Mutating a minibinder against a DUF3833 protein

The target was a DUF3833 domain-containing protein from the Erythrobacter/Porphyrobacter group: MSRRALALLAPLALLPGGCVSTPDAATPIAQAETPRFDPFVFFLGPSRGEGVLDKVLSDPVAVAVESRGRIMIARHHQASWDAPDTRLLVLDQTVREEGKPPRERQWRLTEIAPGRYEGSLTDAIGPVTGRAEGNRLVLEYRMEGSFKVRQELTLSEDGTRAHNVLKVSQLGVTVAVLVEDIVRG

The starting design was a 70-residue minibinder: MEFDLYFISPDGKRPKVKAVGILEDEDGNVFLRAIDPDTGEIVTLKIDPATQDFLRTLKRRFEREEAAAA

Structure prediction before any mutation:
Amino acid sequence: MSRRALALLAPLALLPGGCVSTPDAATPIAQAETPRFDPFVFFLGPSRGEGVLDKVLSDPVAVAVESRGRIMIARHHQASWDAPDTRLLVLDQTVREEGKPPRERQWRLTEIAPGRYEGSLTDAIGPVTGRAEGNRLVLEYRMEGSFKVRQELTLSEDGTRAHNVLKVSQLGVTVAVLVEDIVRG
Amino acid sequence: MEFDLYFISPDGKRPKVKAVGILEDEDGNVFLRAIDPDTGEIVTLKIDPATQDFLRTLKRRFEREEAAAA
């Protein structure tokens, strides 16, 4: 019997679990003056994000986020004709991080002035704040454990995609980064 | 007070609720006073906790706007 029969042992897998490459869809979008990022337009209805989360002392992991947005608009009958309506965005998300069970969270955002937002997020400590400038939206909030989170979302030219760079810091040190592409629909 | 609430759905439909008040009880629960479009009667609607904070914000804003108009 030749040694070739013994050489049929299966080759080792080259991509063990926990080693992932950055998705190609993580290509940055340039900041521009237009289209203006309106989260009430972008997040209305379904959207899906895919990205890679890189935490200190951990291998990068894949993350998928399914989002479902709805809007309530209130118009006061006594408001002046040029007063903006008050808008509420409610955005429900299912977050799937590789190696963990799915988790649910909810955003609530109100526009307090043109391009200025305040609201809440599940498990956040205190308010979420947001600012839009050109095609970019910046969201900031805090989490338990002295974590600060900053998300920079940049809207594509045709308005159908957003590139999200989310950074988590603790005591001034960046401890996690998520890079994600979000597609409407 | 009087205001309209519009619900924006992904299919483009925009149902409207005519509201005539926002009430807060002793325990801090917030209720919407609305006109039933079929009967014209005023009904008091129980509102989920996530929406109650928004209604509190509306109440304070609209009361301020009404006071400024007086």

The site lay mostly on the target's beta strands. The binder's first strand ran alongside target residues I71 to H77, pairing with them through backbone hydrogen bonds. The binder's helix covered a neighbouring surface, where the target's nonpolar M72, A74 and L88 sat among its more polar H76, T86 and R108. All structures and effects on binding here are a model's predictions, not measurements.

The first mutant combined F3A and I8L in the binder's first strand. F3 only grazed target R75, H76 and H77, while I8 rested against target L44, I71 and I73 and made a backbone hydrogen bond to I71. Predicted affinity diminished versus the starting design, which remained the baseline. The mutant had no reliable placement on the target. Leucine's different branching may have fitted poorly, or losing the phenylalanine may have unsettled the strand.

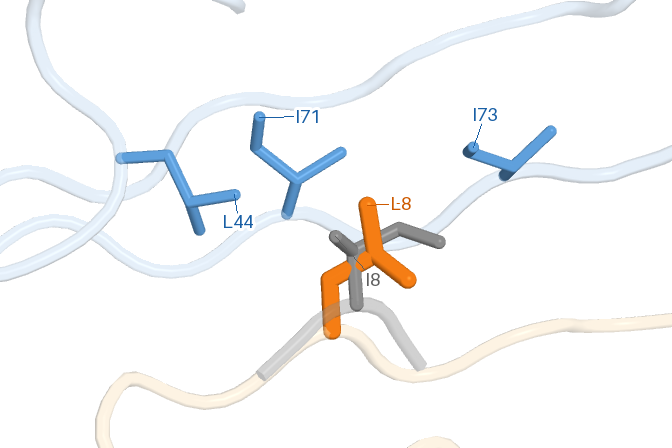
Binder mutation I8L beside target L44, I71 and I73, with the old side chain in gray, the new one in orange and target residues in blue. Here and below, any dashes link polar atoms that lie close in one sampled model; the description keeps to bonds found in a majority of the models.

Next came F7H in the strand, with F54V and F62V in the helix. F7 and F54 both touched target M72, F54 also reached target T86, R87 and L88, and F62 leaned on target H76. Modelled engagement faded, and the baseline stayed. No dependable complex emerged. Trading three phenylalanines for smaller or more polar residues probably cost nonpolar packing, though their shares could not be separated.

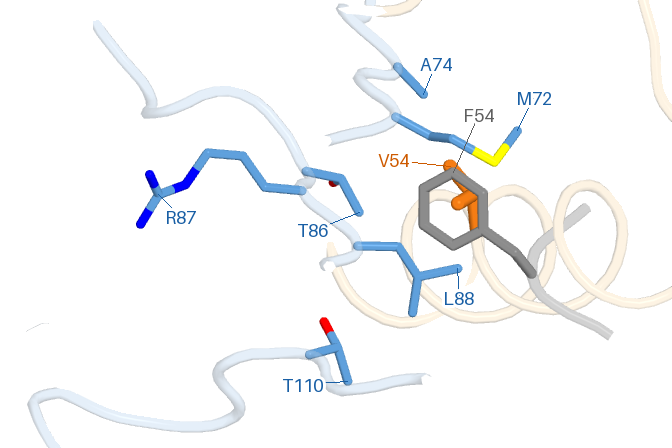
Binder mutation F54V among target M72, A74, T86, R87, L88 and T110.

P15R, in the second strand, was paired with A69S near the end of the helix. P15 had no consistent target contact, and A69 just brushed target Q78. The computed call was that binding went up sharply, and this mutant became the baseline. Neither new residue added a contact, so local chemistry did not explain the gain. Elsewhere, binder P10 moved from target G45 to R68 and R70, and binder D48 formed a salt bridge with target R70, while binder I8 and R61 lost some contact. The binder may have settled a little differently.

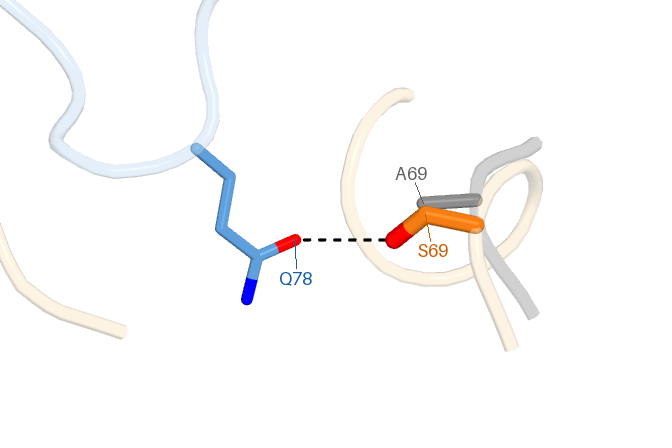
Binder mutation A69S near target Q78.

T57I changed a helix residue that had no steady partner on the target. Affinity was estimated to be higher than the baseline's, and the mutation was carried forward. The isoleucine lay against target T110, suggesting that a larger nonpolar side chain could cover surface that threonine had missed. Along the helix, binder D53 gained a salt bridge to target R108 and binder F54 reached target I73, although binder F3 and L5 lost packing in the strand.

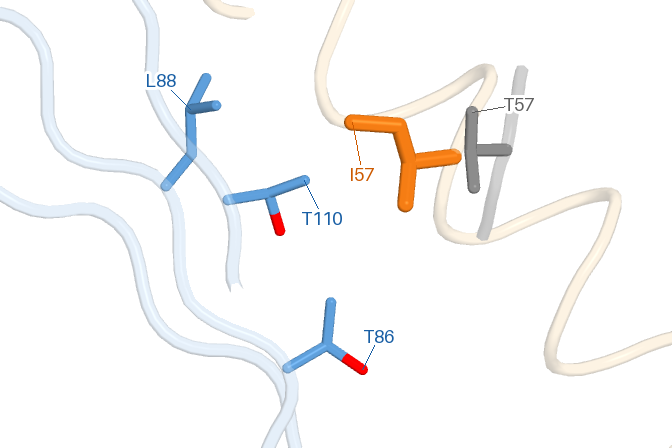
Binder mutation T57I with target T86, L88 and T110.

Another mutant joined L5D in the strand to A50Y in the helix. L5 lightly touched target I73 and A74, and A50 sat against target V90 and R108. Set against the baseline, it was predicted to bind far more weakly and was dropped. It could not be placed with confidence. Tyrosine may have been too bulky for alanine's space, and aspartate, a poor strand former, may have disturbed the pairing edge.

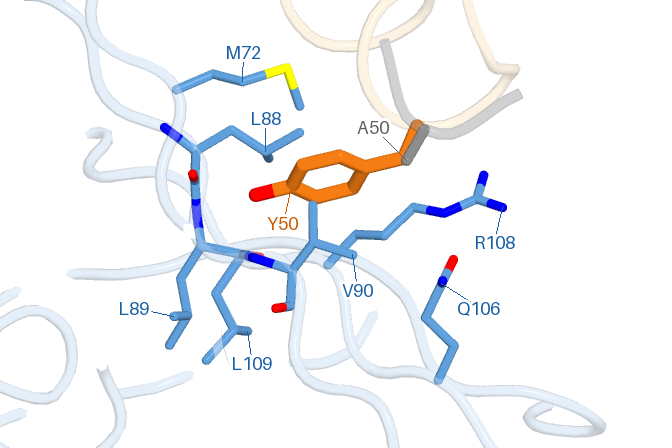
Binder mutation A50Y, laid onto the earlier design's pose, with nearby target residues including V90, Q106 and R108.

I8V shortened the strand residue that now touched target L44 and I73 and hydrogen-bonded to the backbone of target I71. Predicted affinity was roughly retained, and the baseline kept isoleucine. Valine held on to L44 and the backbone bond but no longer reached I73, and a distant hydrogen bond from binder S69 to target Q78 disappeared. Both contacts seemed dispensable. Valine shares isoleucine's strand-friendly beta branching, which may explain the tolerance.

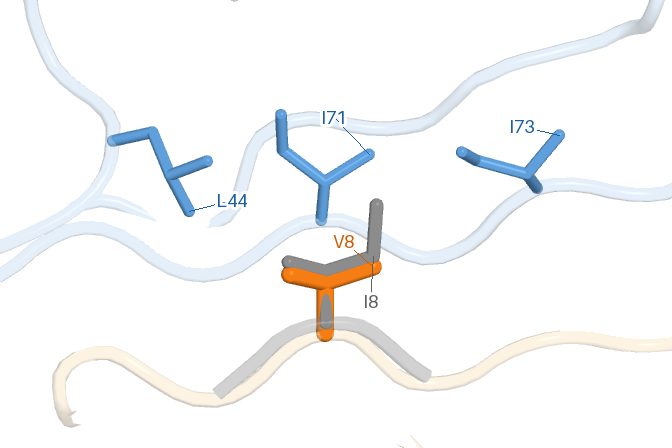
Binder mutation I8V beside target L44, I71 and I73.

L45K, I47M and D48E altered the fourth strand and the loop after it. Of the old residues, only D48 steadily met the target, through its salt bridge to R70. Engagement intensified in the model, and all three mutations entered the baseline. E48 kept the bridge, K45 and M47 made no lasting target contact, and binder S69 lost its bond to target Q78. Glutamate's extra reach may have suited the arginine, but the other mutations could also have helped through the binder's own fold.

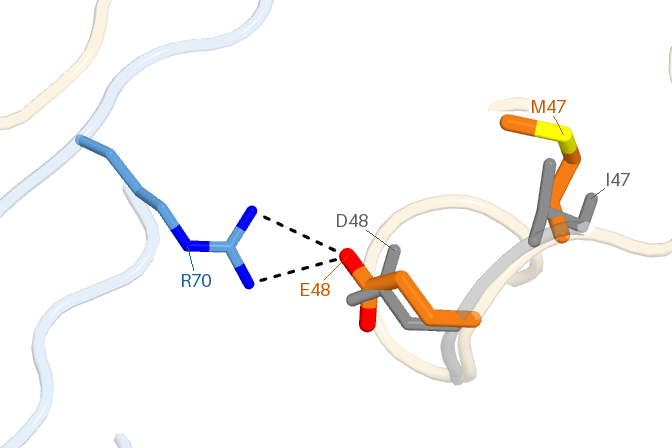
Binder mutations D48E and I47M with target R70.

D4M and L5F in the strand came with F62L in the helix. D4 hydrogen-bonded to target H77 and the backbone of target R75, L5 skimmed target I73 and A74, and F62 covered target A74 and H76. The prediction put binding steeply down, and the baseline stood. With no trustworthy complex, the cause stayed open. Losing a polar side chain beside the histidine, crowding the strand and shrinking a helix contact were all plausible.

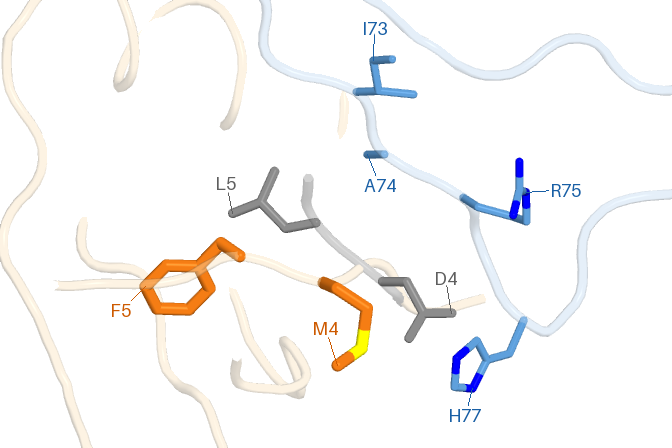
Binder mutations D4M and L5F, laid onto the earlier design's pose, with target I73, A74, R75 and H77.

Y6W and E48W put tryptophans in the strand and the loop. Y6 had met target I73 through both packing and a backbone hydrogen bond, and E48 had paired with target R70. Estimated affinity was far lower than the baseline's, so neither was kept. The model found no convincing arrangement. Tryptophan could not supply a salt bridge at position 48, and its bulk may also have hindered strand pairing at position 6.

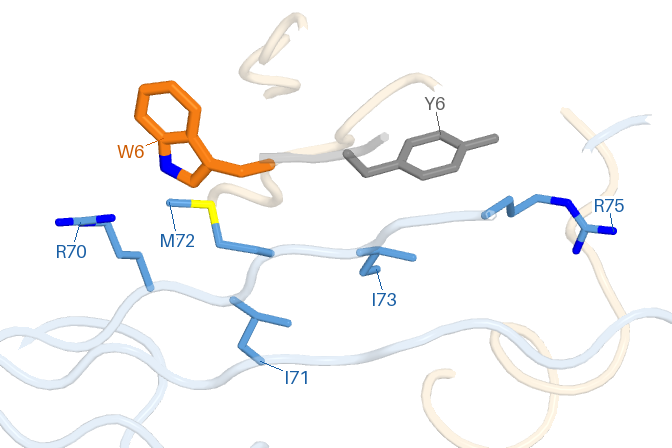
Binder mutation Y6W with target R70, I71, M72, I73 and R75.

E48S alone replaced target R70's acidic partner with a small, neutral residue. Compared with the baseline, this mutant was expected to bind much more weakly and was set aside. The binder adopted a different pose, with S48 hydrogen-bonded to target D85. Because nothing else was mutated, this was good evidence that the salt bridge helped hold the binder in position.

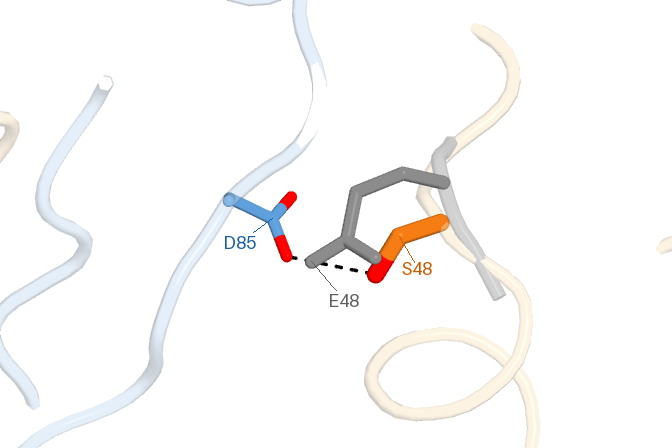
Binder mutation E48S with target D85, the old binder laid onto the new pose.

E48P was combined with L58F. The loop glutamate had bridged to target R70, and the helix leucine had nestled against target A74 and T86. Computed affinity diminished greatly, leaving the baseline unchanged. F58 touched the same residues as leucine, whereas P48 had no stable partner. Contacts also slipped at binder E2, I8 and A50. The missing charge was the likelier cause, given E48S, though proline's rigidity or phenylalanine's size may have contributed.

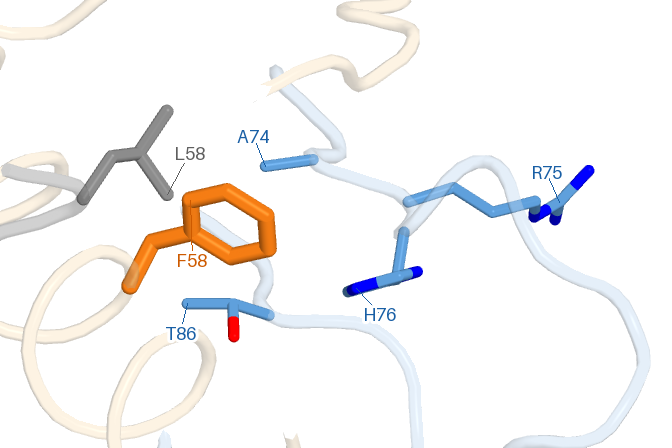
Binder mutation L58F among target A74, R75, H76 and T86.

I57L exchanged the helix residue lying on target T110 for its isomer. Modelled engagement remained about steady, and the baseline kept I57. Leucine maintained the T110 contact and also touched target T86. This position appeared to care more about nonpolar reach than about exact shape.

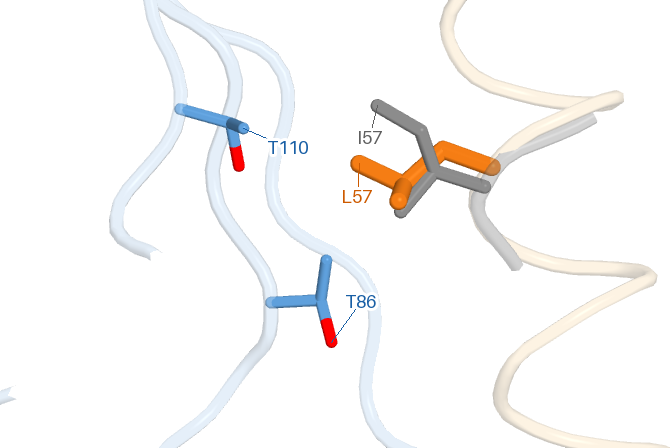
Binder mutation I57L with target T86 and T110.

F7D and S9D introduced two acids into the first strand. F7 had pressed on target M72, while S9 only skirted target L44, G69 and R70. The model's call was that binding went down, and the pair was discarded. D7 scarcely reached target I71 and M72, and D9 stayed as peripheral as serine. Binder I8 and F54 both lost target I73. Removing the ring from the methionine probably cost more than was recovered by new packing at binder L5 and a salt bridge from binder D11 to target R68.

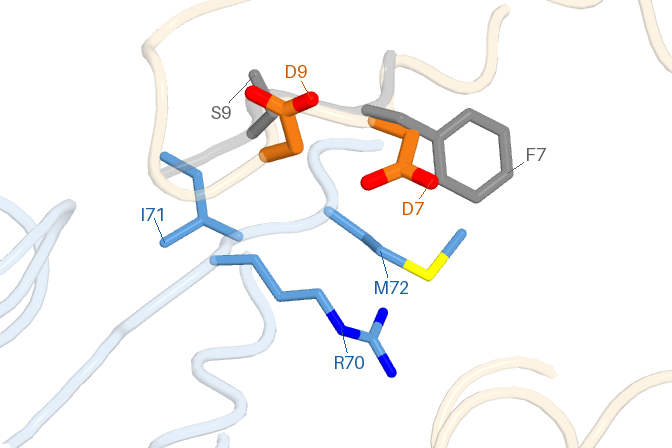
Binder mutations S9D and F7D with target R70, I71 and M72.

F54K changed the helix residue that spanned target M72, I73, A74, T86, R87 and L88. Affinity was estimated to be far below the baseline's, and phenylalanine stayed. No reliable binding geometry was found. Lysine presumably could not replace the ring's broad nonpolar face, and burying its charge there would have been costly.

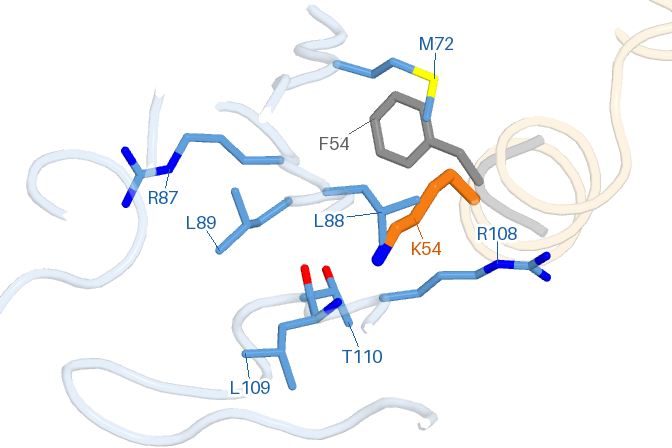
Binder mutation F54K, laid onto the earlier design's pose, with target residues including M72, L88, R108 and T110.

L5Q and Y6N in the strand were tried with E65V in the helix. L5 had glancing contact with target I73 and A74, Y6 lay on target I73 and paired with its backbone, and E65 hydrogen-bonded to target H76. Against the baseline, the mutant was predicted to bind far more weakly and was not adopted. Its position on the target was uncertain. The polar replacements may have weakened the strand, and valine's side chain could not make glutamate's hydrogen bond.

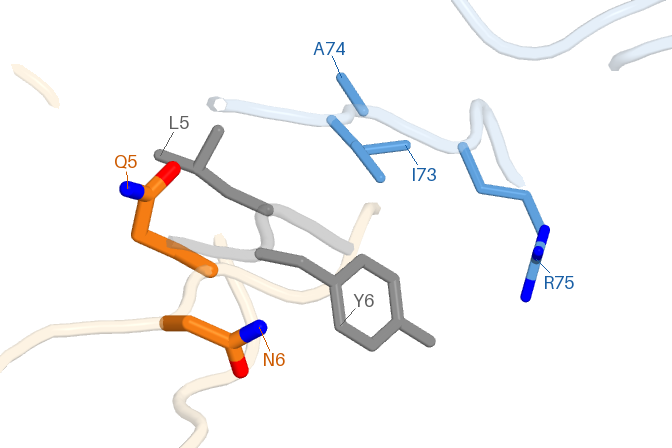
Binder mutations Y6N and L5Q, laid onto the earlier design's pose, with target I73, A74 and R75.

The best design overall carried P15R, L45K, I47M, D48E, T57I and A69S. It had a confidently modelled interface and was predicted to bind far better than the start.

Its sequence was: MEFDLYFISPDGKRRKVKAVGILEDEDGNVFLRAIDPDTGEIVTKKMEPATQDFLRILKRRFEREEAASA

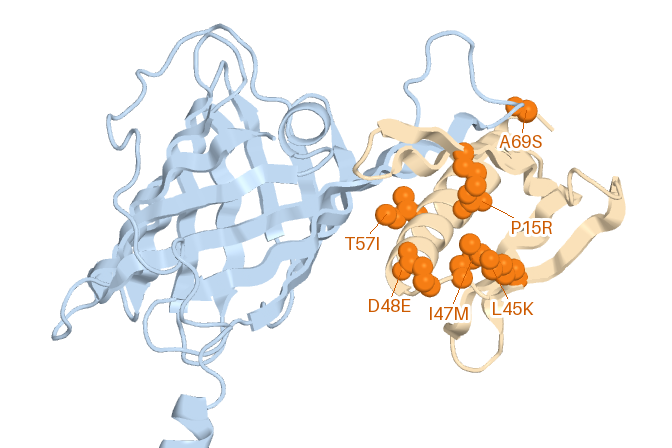
The whole final complex, with the target in pale blue, the binder in pale orange and side chains that differ from the start as orange spheres.

For this target, the predictions favored a binder strand paired with target I71, I73, R75 and H77, beside a helix presenting a nonpolar face. The clearest side-chain preferences were phenylalanine at binder position 54, over target M72 and L88, and an acid at 48, facing target R70. Isoleucine or leucine suited binder position 57, against target T110, and isoleucine or valine suited position 8, against target L44. Polar contacts lined the edges, from binder D53 to target R108 and from binder E65 and E66 to target H76.

Combined mutations gave less certain support for keeping the binder's aromatic Y6, F7 and F62, its leucine at 5 and its small alanine at 50. Binder R15 and S69 were worth keeping as a pair, despite their minimal target contact. The predictions argued most firmly against removing the acid at 48 or putting a charge like lysine's at 54, and more tentatively against making the strand's nonpolar positions polar.